The starting design was a 118-residue nanobody (VHH) modelled against small nuclear ribonucleoprotein E from flowering plants (Mesangiospermae). All structures and effects on binding described here were computed, not measured, with each outcome resting on a prediction model's assessment of the interface.

Target sequence: MASTKVQRIMTQPINLIFRFLQSKARIQIWLFEQKDLRIEGRIIGFDEYMNLVLDEAEEINIKKDTRKSLGRILLKGDNITLMMNTGK

Starting nanobody: EVQLVESGGGVVQPGGSLRLSCAASGFTFSDYEMAWYRQAAGIERELIASILRNGTTNYVDSVKGRFTISRDNSENTMYLQMNSLRAEDTGLYYCARWDVETLNLYYWGQGTLVTVSS

Here is the predicted structure of the unmutated complex.
Amino acid sequence: MASTKVQRIMTQPINLIFRFLQSKARIQIWLFEQKDLRIEGRIIGFDEYMNLVLDEAEEINIKKDTRKSLGRILLKGDNITLMMNTGK
Amino acid sequence: EVQLVESGGGVVQPGGSLRLSCAASGFTFSDYEMAWYRQAAGIERELIASILRNGTTNYVDSVKGRFTISRDNSENTMYLQMNSLRAEDTGLYYCARWDVETLNLYYWGQGTLVTVSS
């Protein structure tokens, strides 16, 4: 049984991001001030500001239970509230 | 044109040390995150260490404590000091520039071969 929550406070986010990238984890990202949409993808790059390059990214509409493929995107770090490993 | 040239590989005994260099040109070196990857035969390249432009370093567990990544922005060069080398460290070592703003454009060197054998 995997936890659905990885981190509540971004106290050491770069180490976590590195581990997600190295392990090729598919992560789900909760967005700042957005309750209906989340982003899912695999981190393939990042910088010191926690901007992420996500590959195979999907936009997930939680209310409608739908997914939209986004391909490869840049996600700005200031939009990230929470990251969790989906186990996939 | 962006160029990354690795050097310093060679044959070394278990327990030995090597220092790899990555000479960079064609871009403002200090503006980019850099990393070392390695590739053993039959395996995809794996990230082993990264160094951010602010100097923050990260390592995979298998090399932590044995390898040290560093950069010298005045010389446009990244280094990997490898100590206590083991047979499983054998492989091609690549330096890489991460380019977050262009969404995944990795620039790679040609690789430098490290062989750890008795």

Residues are numbered sequentially along each chain, not by an antibody scheme. The nanobody lay across a target helix and the neighbouring strands. Its Leu47, Ser50, Asn58 and Val60 gathered around target Phe18 on the helix, and its Asp61 formed a salt bridge with target Arg19. In CDR3, Trp98 spanned target Leu21 and Phe46, while Val100, Leu103 and Tyr106 rested on the strands. Binder Glu33, Arg53 and Asn54 faced the target's acidic pair, Asp47 and Glu48.

## Mutant 1: Tyr106Glu

Tyr106Glu, in CDR3, came out far ahead of the starting design in the prediction. The tyrosine had leaned on target Ile44 and hydrogen-bonded to its backbone, whereas glutamate formed a salt bridge with target Arg72. Binder Trp98 also gained target Gly45, and binder Leu47 lost target Gln22. Charge pairing probably suited this spot better than a ring, and the mutant became the running best.

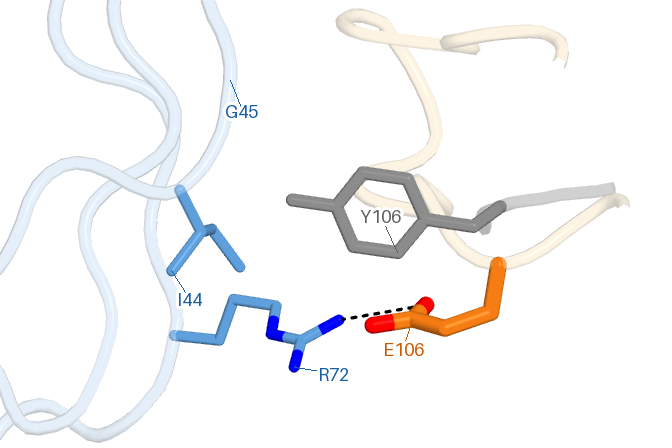
Tyr106Glu, with the old side chain in gray, the new one in orange, and target Ile44, Gly45 and Arg72 in blue. Here and below, any dashes link polar atoms that lie close in one sampled model; the text follows the consensus of the predictions, so the two can differ.

## Mutant 2: Asn58Leu

The prediction put Asn58Leu, in CDR2, far behind the running best. Asparagine had touched only target Phe18, and leucine added Ile14, Asn15 and Phe46. However, binder Trp98 and Leu105 lost target Gly45, and binder Val100 lost target Asp47. In this background, the local gain may have come at the expense of how CDR3 sat.

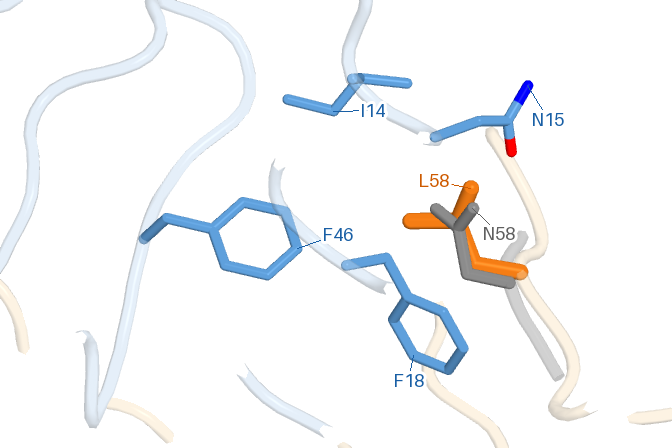
Asn58Leu beside target Ile14, Asn15, Phe18 and Phe46.

## Mutant 3: Arg53Met

Arg53Met, in CDR2, fell far behind in the prediction. In the running best, arginine lay against target Glu48. Methionine only grazed that residue, and binder Val100 lost target Asp47. Removing a positive charge beside two target acids was the likely cost.

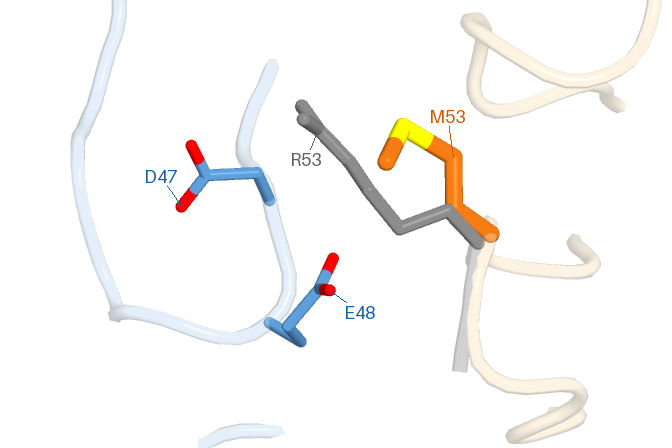
Arg53Met with target Asp47 and Glu48.

## Mutant 4: Val100Leu

With Val100Leu in CDR3, the design came out ahead in the prediction. Leucine kept valine's contacts with target Phe46, Asp47 and Val53 and extended to Asn51 and Leu74, while binder Leu52 picked up target Asp47. A slightly longer aliphatic side chain seemed to fill the space over the strands better. The edit joined Tyr106Glu in the running best.

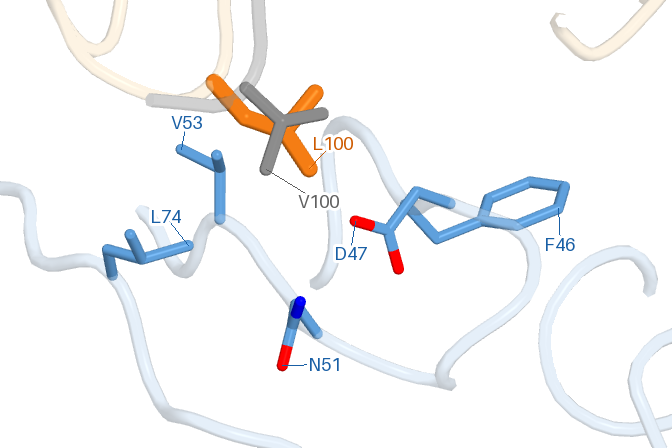
Val100Leu among target Phe46, Asp47, Asn51, Val53 and Leu74.

## Mutant 5: Tyr59Arg and Leu103Trp

Tyr59Arg in CDR2 and Leu103Trp in CDR3 together landed far behind in the prediction. Position 59 hardly reached the target with either side chain. Leu103 had nestled against target Val53, Arg72, Ile73 and Leu74, with a backbone hydrogen bond to Arg72. Tryptophan lost that bond and Leu74, and binder Leu105 came off target Ile44 and Val53. The large ring may have disturbed the loop, although neither edit was tested alone.

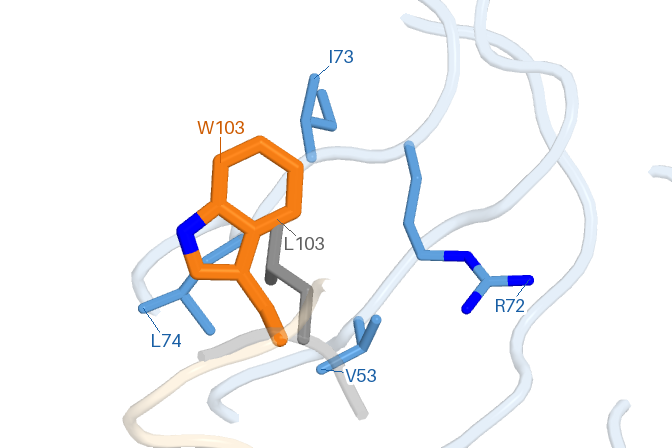
Leu103Trp against target Val53, Arg72, Ile73 and Leu74.

## Mutant 6: Ser50Leu and Asn58Leu

The CDR2 pair Ser50Leu and Asn58Leu finished ahead in the prediction. Ser50 had only skimmed target Phe18 and Phe46, but Leu50 pressed on both, and Leu58 added target Ile14 and Phe46 to the existing Phe18 contact. Binder Leu47 and Leu52 gave up some packing.

The two leucines plausibly formed a joint hydrophobic surface over the target's rings. Asn58Leu alone had fallen far behind, before Val100Leu was present, and Ser50Leu was never tried alone, so the gain belonged to the pair in this setting. Both edits were carried forward.

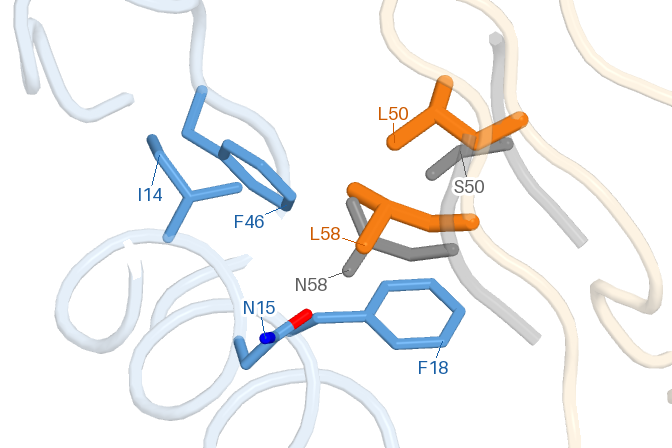
Ser50Leu and Asn58Leu with target Ile14, Asn15, Phe18 and Phe46.

## Mutant 7: Arg53Met on a new background

Repeated on the updated running best, Arg53Met came out behind in the prediction. Here arginine had formed a salt bridge with target Asp47, and methionine instead rested against Glu48. Neutral packing apparently could not replace the attraction between opposite charges.

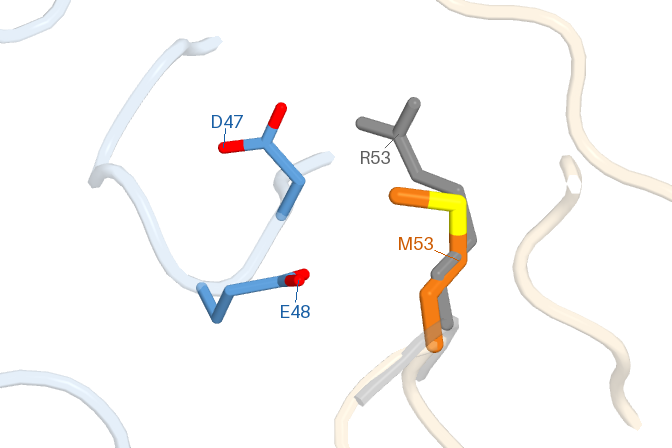
Arg53Met near target Asp47 and Glu48.

## Mutant 8: Thr57Gln

Thr57Gln, in CDR2, came out about level in the prediction. Neither side chain kept up any contact with the target, which fitted the lack of effect. The running best retained threonine.

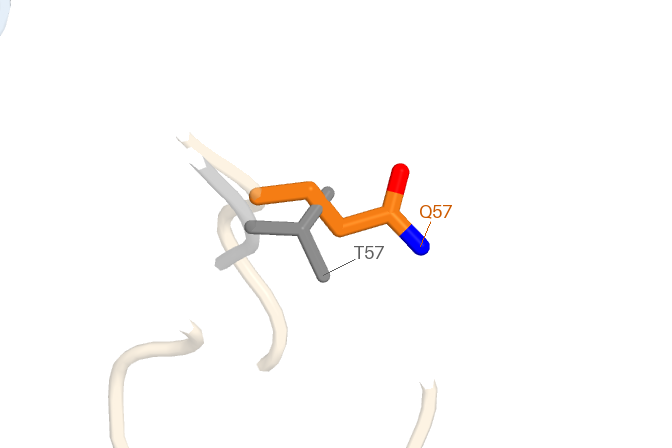
Thr57Gln, with no target residue near enough to be drawn.

## Mutant 9: Leu100Tyr

Leu100Tyr left the design far behind in the prediction. Tyrosine hydrogen-bonded to target Asp47 and still met Val53, but gave up leucine's contact with Phe46. Binder Leu103 also lost target Leu74, and binder Leu105 lost target Gly45. The new bond seemingly did not compensate for fitting a long, rigid ring into the CDR3 packing.

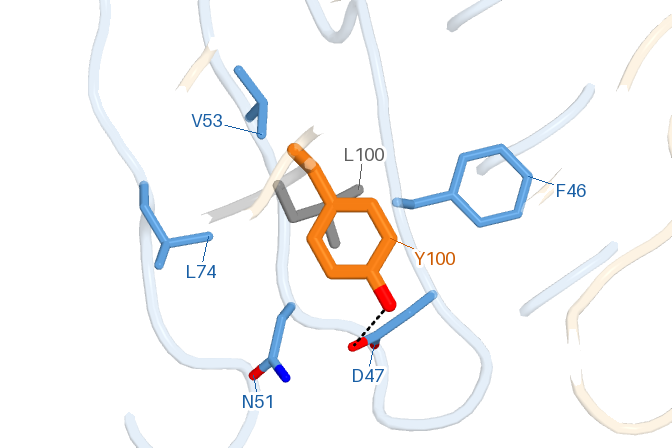
Leu100Tyr among target Phe46, Asp47, Asn51, Val53 and Leu74.

## Mutant 10: Leu50Ile and Arg53Ile

The prediction placed the combination of Leu50Ile and Arg53Ile behind the running best. Ile50 kept target Phe18 but lost Phe46, which binder Leu52 now touched. Ile53 gave up the salt bridge to target Asp47 and scarcely reached Glu48. The lost charge could have been enough, judging by Arg53Met, so the effect of the different branching at position 50 remained unresolved.

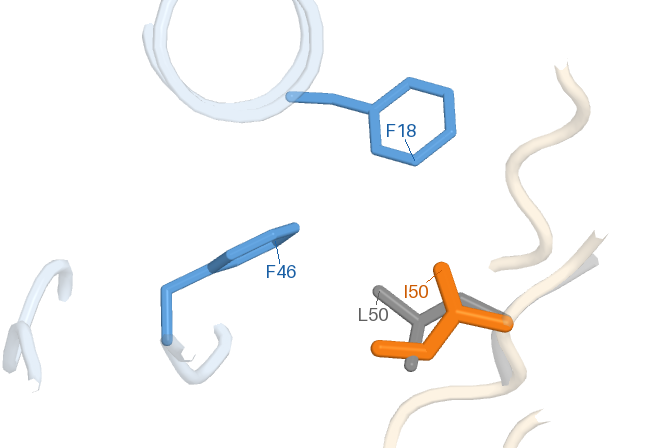
Leu50Ile beside target Phe18 and Phe46.

## Mutant 11: Trp98Val

Trp98Val, in CDR3, ended far behind in the prediction. Tryptophan had covered target Leu21, Gly45 and Phe46, linking helix and strand. The mutant could not be placed reliably on the target, so it offered no new contacts to interpret. Valine was probably too small to span that surface.

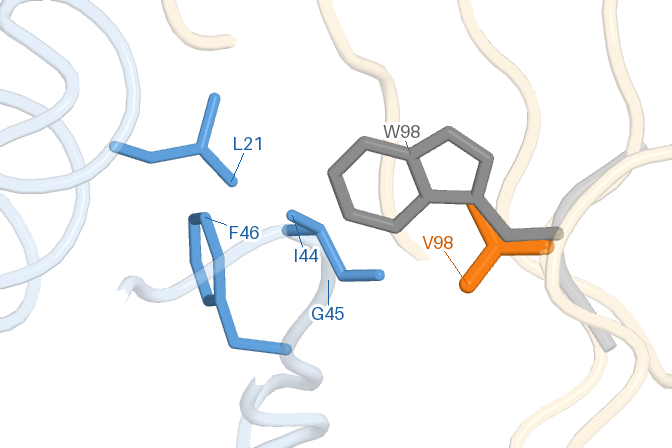
Trp98Val with target Leu21, Ile44, Gly45 and Phe46.

## Mutant 12: Leu58Pro and Leu103Pro

Together, Leu58Pro and Leu103Pro dropped far behind in the prediction. Pro58 held only target Phe18, losing Ile14 and Phe46. Pro103 kept the backbone hydrogen bond to target Arg72, but its packing shrank to Val53, and binder Glu106 lost its salt bridge. Proline's short reach and constrained backbone could have hurt at either site.

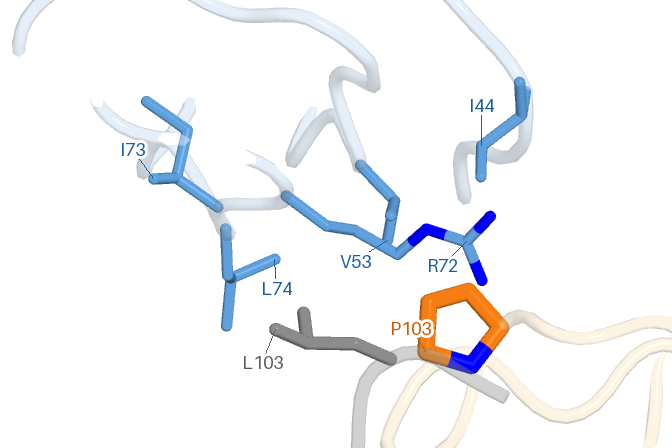
Leu103Pro with target Ile44, Val53, Arg72, Ile73 and Leu74.

## Mutant 13: Glu33Ala and Leu105Glu

Combining Glu33Ala in CDR1 with Leu105Glu in CDR3 put the design far behind in the prediction. Alanine removed a negative charge near target Asp47 and Glu48 but made no lasting contact. Leu105 had covered target Ile44, Gly45 and Val53, whereas glutamate merely brushed Arg72.

Binder Arg53 gained a salt bridge to target Glu48, but the one between binder Glu44 and target Lys24 disappeared, as did the backbone hydrogen bond from binder Leu103. Placing a charge on a hydrophobic patch may have outweighed any relief of repulsion, though the edits were not separated.

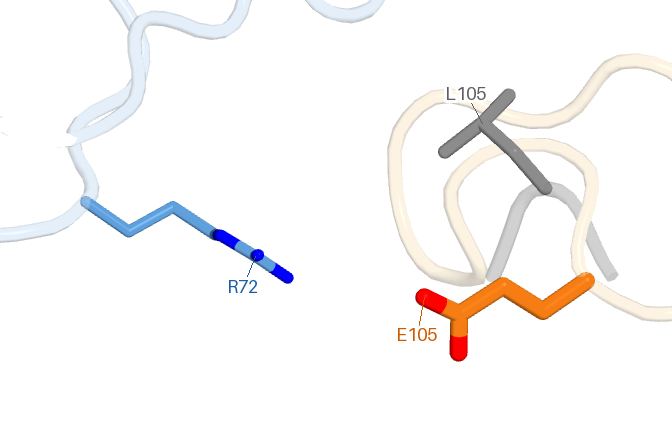
Leu105Glu near target Arg72, with the old binder overlaid on the new pose.

## Mutant 14: Leu58Phe

Leu58Phe roughly tied with the running best in the prediction. Phenylalanine kept target Ile14, Phe18 and Phe46 and added Asn15, while binder Leu52 gained target Phe46. The site appeared to have room for a ring, but the extra contacts brought no clear benefit, and leucine stayed.

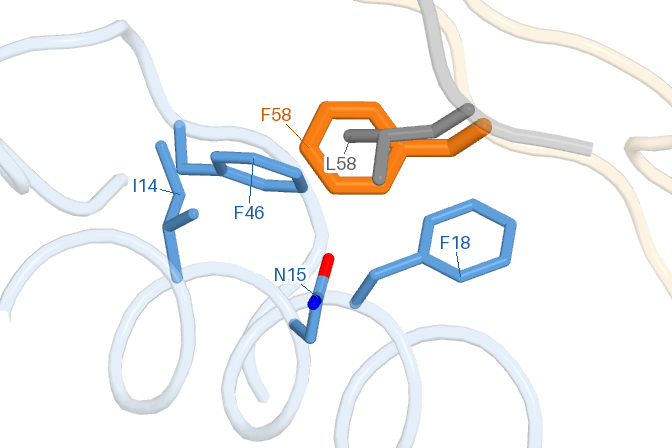
Leu58Phe against target Ile14, Asn15, Phe18 and Phe46.

## Mutant 15: Leu50Trp and Leu100Trp

The mutant carrying Leu50Trp and Leu100Trp came out behind in the prediction. Both rings kept the leucines' partners, with Trp50 adding target Leu21 and Trp100 adding target Leu74. Meanwhile, binder Trp98 lost target Leu21 and Phe46. One or both new rings may have crowded it out of place.

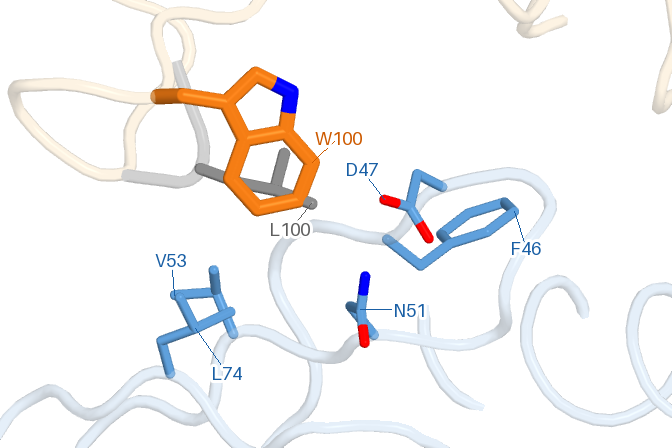
Leu100Trp among target Phe46, Asp47, Asn51, Val53 and Leu74.

## Mutant 16: Leu100Lys

In the prediction, Leu100Lys trailed far behind the running best. Leucine had sat on target Phe46, Asp47 and Val53, but lysine found no stable partner, even in Asp47. Binder Leu105 also slipped off target Ile44 and Gly45. Despite the nearby acid, this position seemed to need hydrophobic packing.

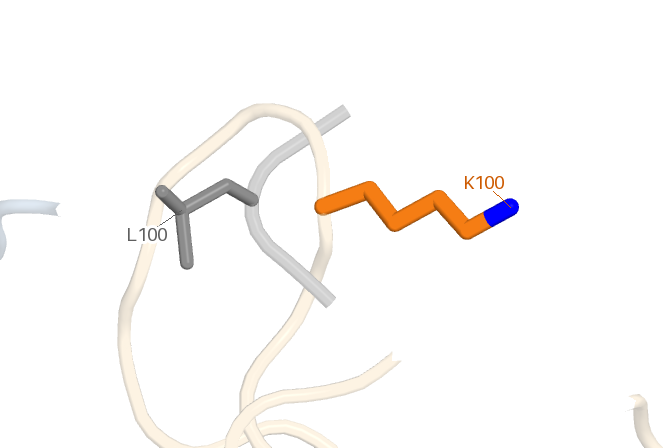
Leu100Lys, with the old binder overlaid on the new pose and no target residue close enough to draw.

## Mutant 17: Arg53Lys

Arg53Lys ran about even with the running best in the prediction and was not adopted. Lysine lacked arginine's salt bridge to target Asp47 and made only glancing contact with Asp47 and Glu48. Since it held level where methionine had not, a positive charge near the acids may have mattered more than one particular bridge.

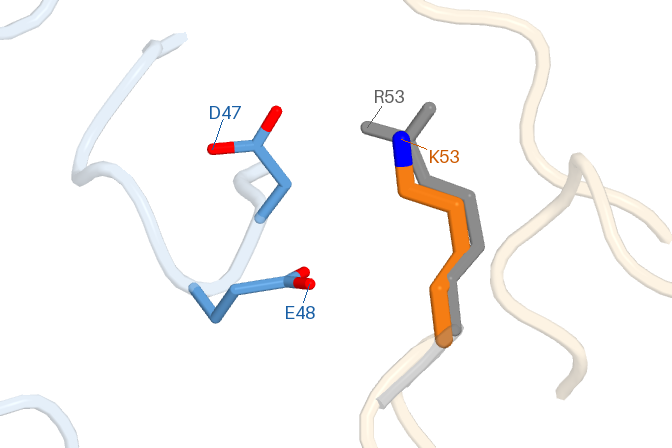
Arg53Lys beside target Asp47 and Glu48.

## Mutant 18: Glu106His

Glu106His finished behind in the prediction. The salt bridge to target Arg72 vanished, and histidine made no consistent contact in its place. Binder Glu44 also lost its bridge to target Lys24, although binder Leu58 and Leu100 gained some packing. Like the earlier comparison with tyrosine, this suggested a preference for negative charge at position 106.

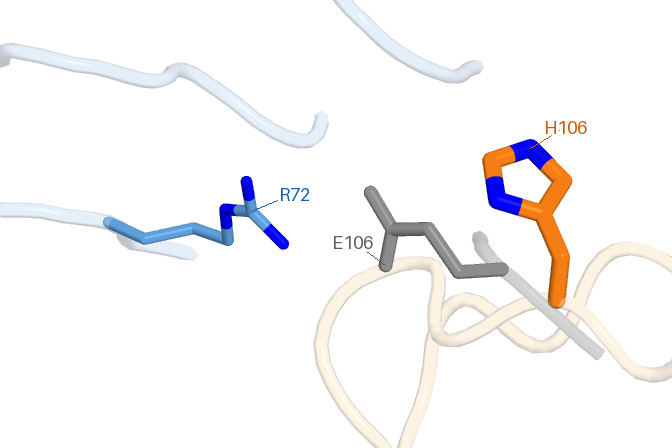
Glu106His with target Arg72.

## Mutant 19: Leu58Glu and Trp98Glu

With Leu58Glu and Trp98Glu, the design came out far behind in the prediction. Leu58 had covered target Ile14, Phe18 and Phe46, and Trp98 had covered target Leu21, Gly45 and Phe46. No dependable bound arrangement emerged for the mutant. Burying carboxylates against that nonpolar surface was probably unfavorable, but each edit's share was unknown.

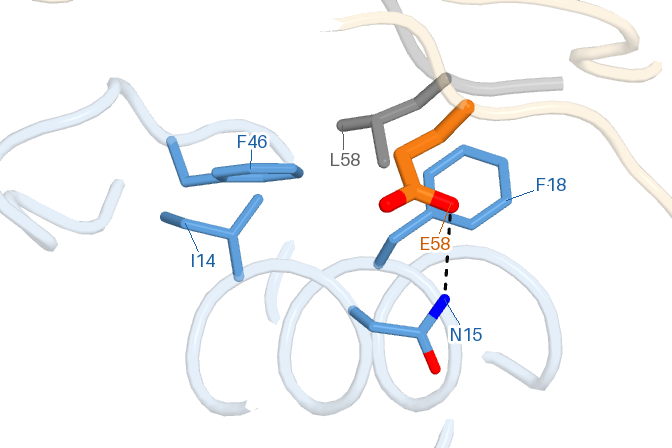
Leu58Glu with target Ile14, Asn15, Phe18 and Phe46.

## The final design

The overall best was mutant 6, carrying Ser50Leu, Asn58Leu, Val100Leu and Tyr106Glu. It came out far ahead of the starting design in the prediction, with a confidently modelled interface.

Final nanobody: EVQLVESGGGVVQPGGSLRLSCAASGFTFSDYEMAWYRQAAGIERELIALILRNGTTLYVDSVKGRFTISRDNSENTMYLQMNSLRAEDTGLYYCARWDLETLNLEYWGQGTLVTVSS

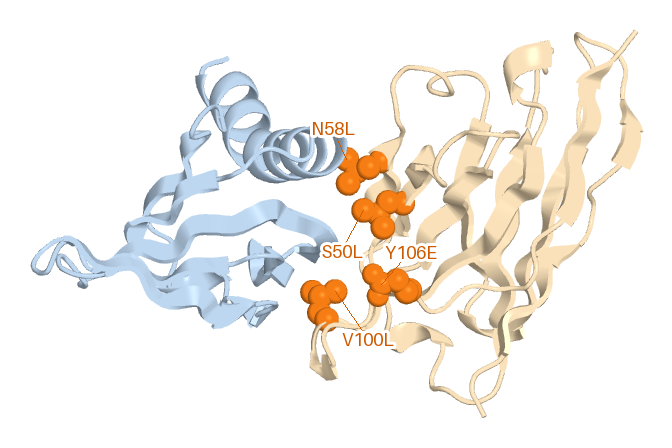
The whole final complex, with the target in pale blue, the binder in pale orange, and side chains that differ from the start as orange spheres.

## What this target wants from a binder

The predictions favored hydrophobic cover over target Ile14, Phe18, Leu21 and Phe46. Binder Trp98 supplied a broad ring between helix and strand, alongside Leu50 paired with leucine or phenylalanine at position 58. Along the target's strands, around Gly45, Val53 and Leu74, they favored leucines at binder positions 100, 103 and 105. The evidence was firmest at 100, where leucine beat valine, tyrosine and lysine, since 103 and 105 were changed only in double mutants.

Around that core, the predictions favored complementary charges: glutamate at binder position 106 for target Arg72, and arginine or lysine at binder position 53 for target Asp47 and Glu48.

They disfavored shrinking Trp98, removing either of those charges, and mutants that put charge or proline into the hydrophobic positions or large rings at 50, 100 or 103. Extra contacts alone were a poor guide, because several mutants that gained them locally lost CDR3 packing elsewhere and came out behind.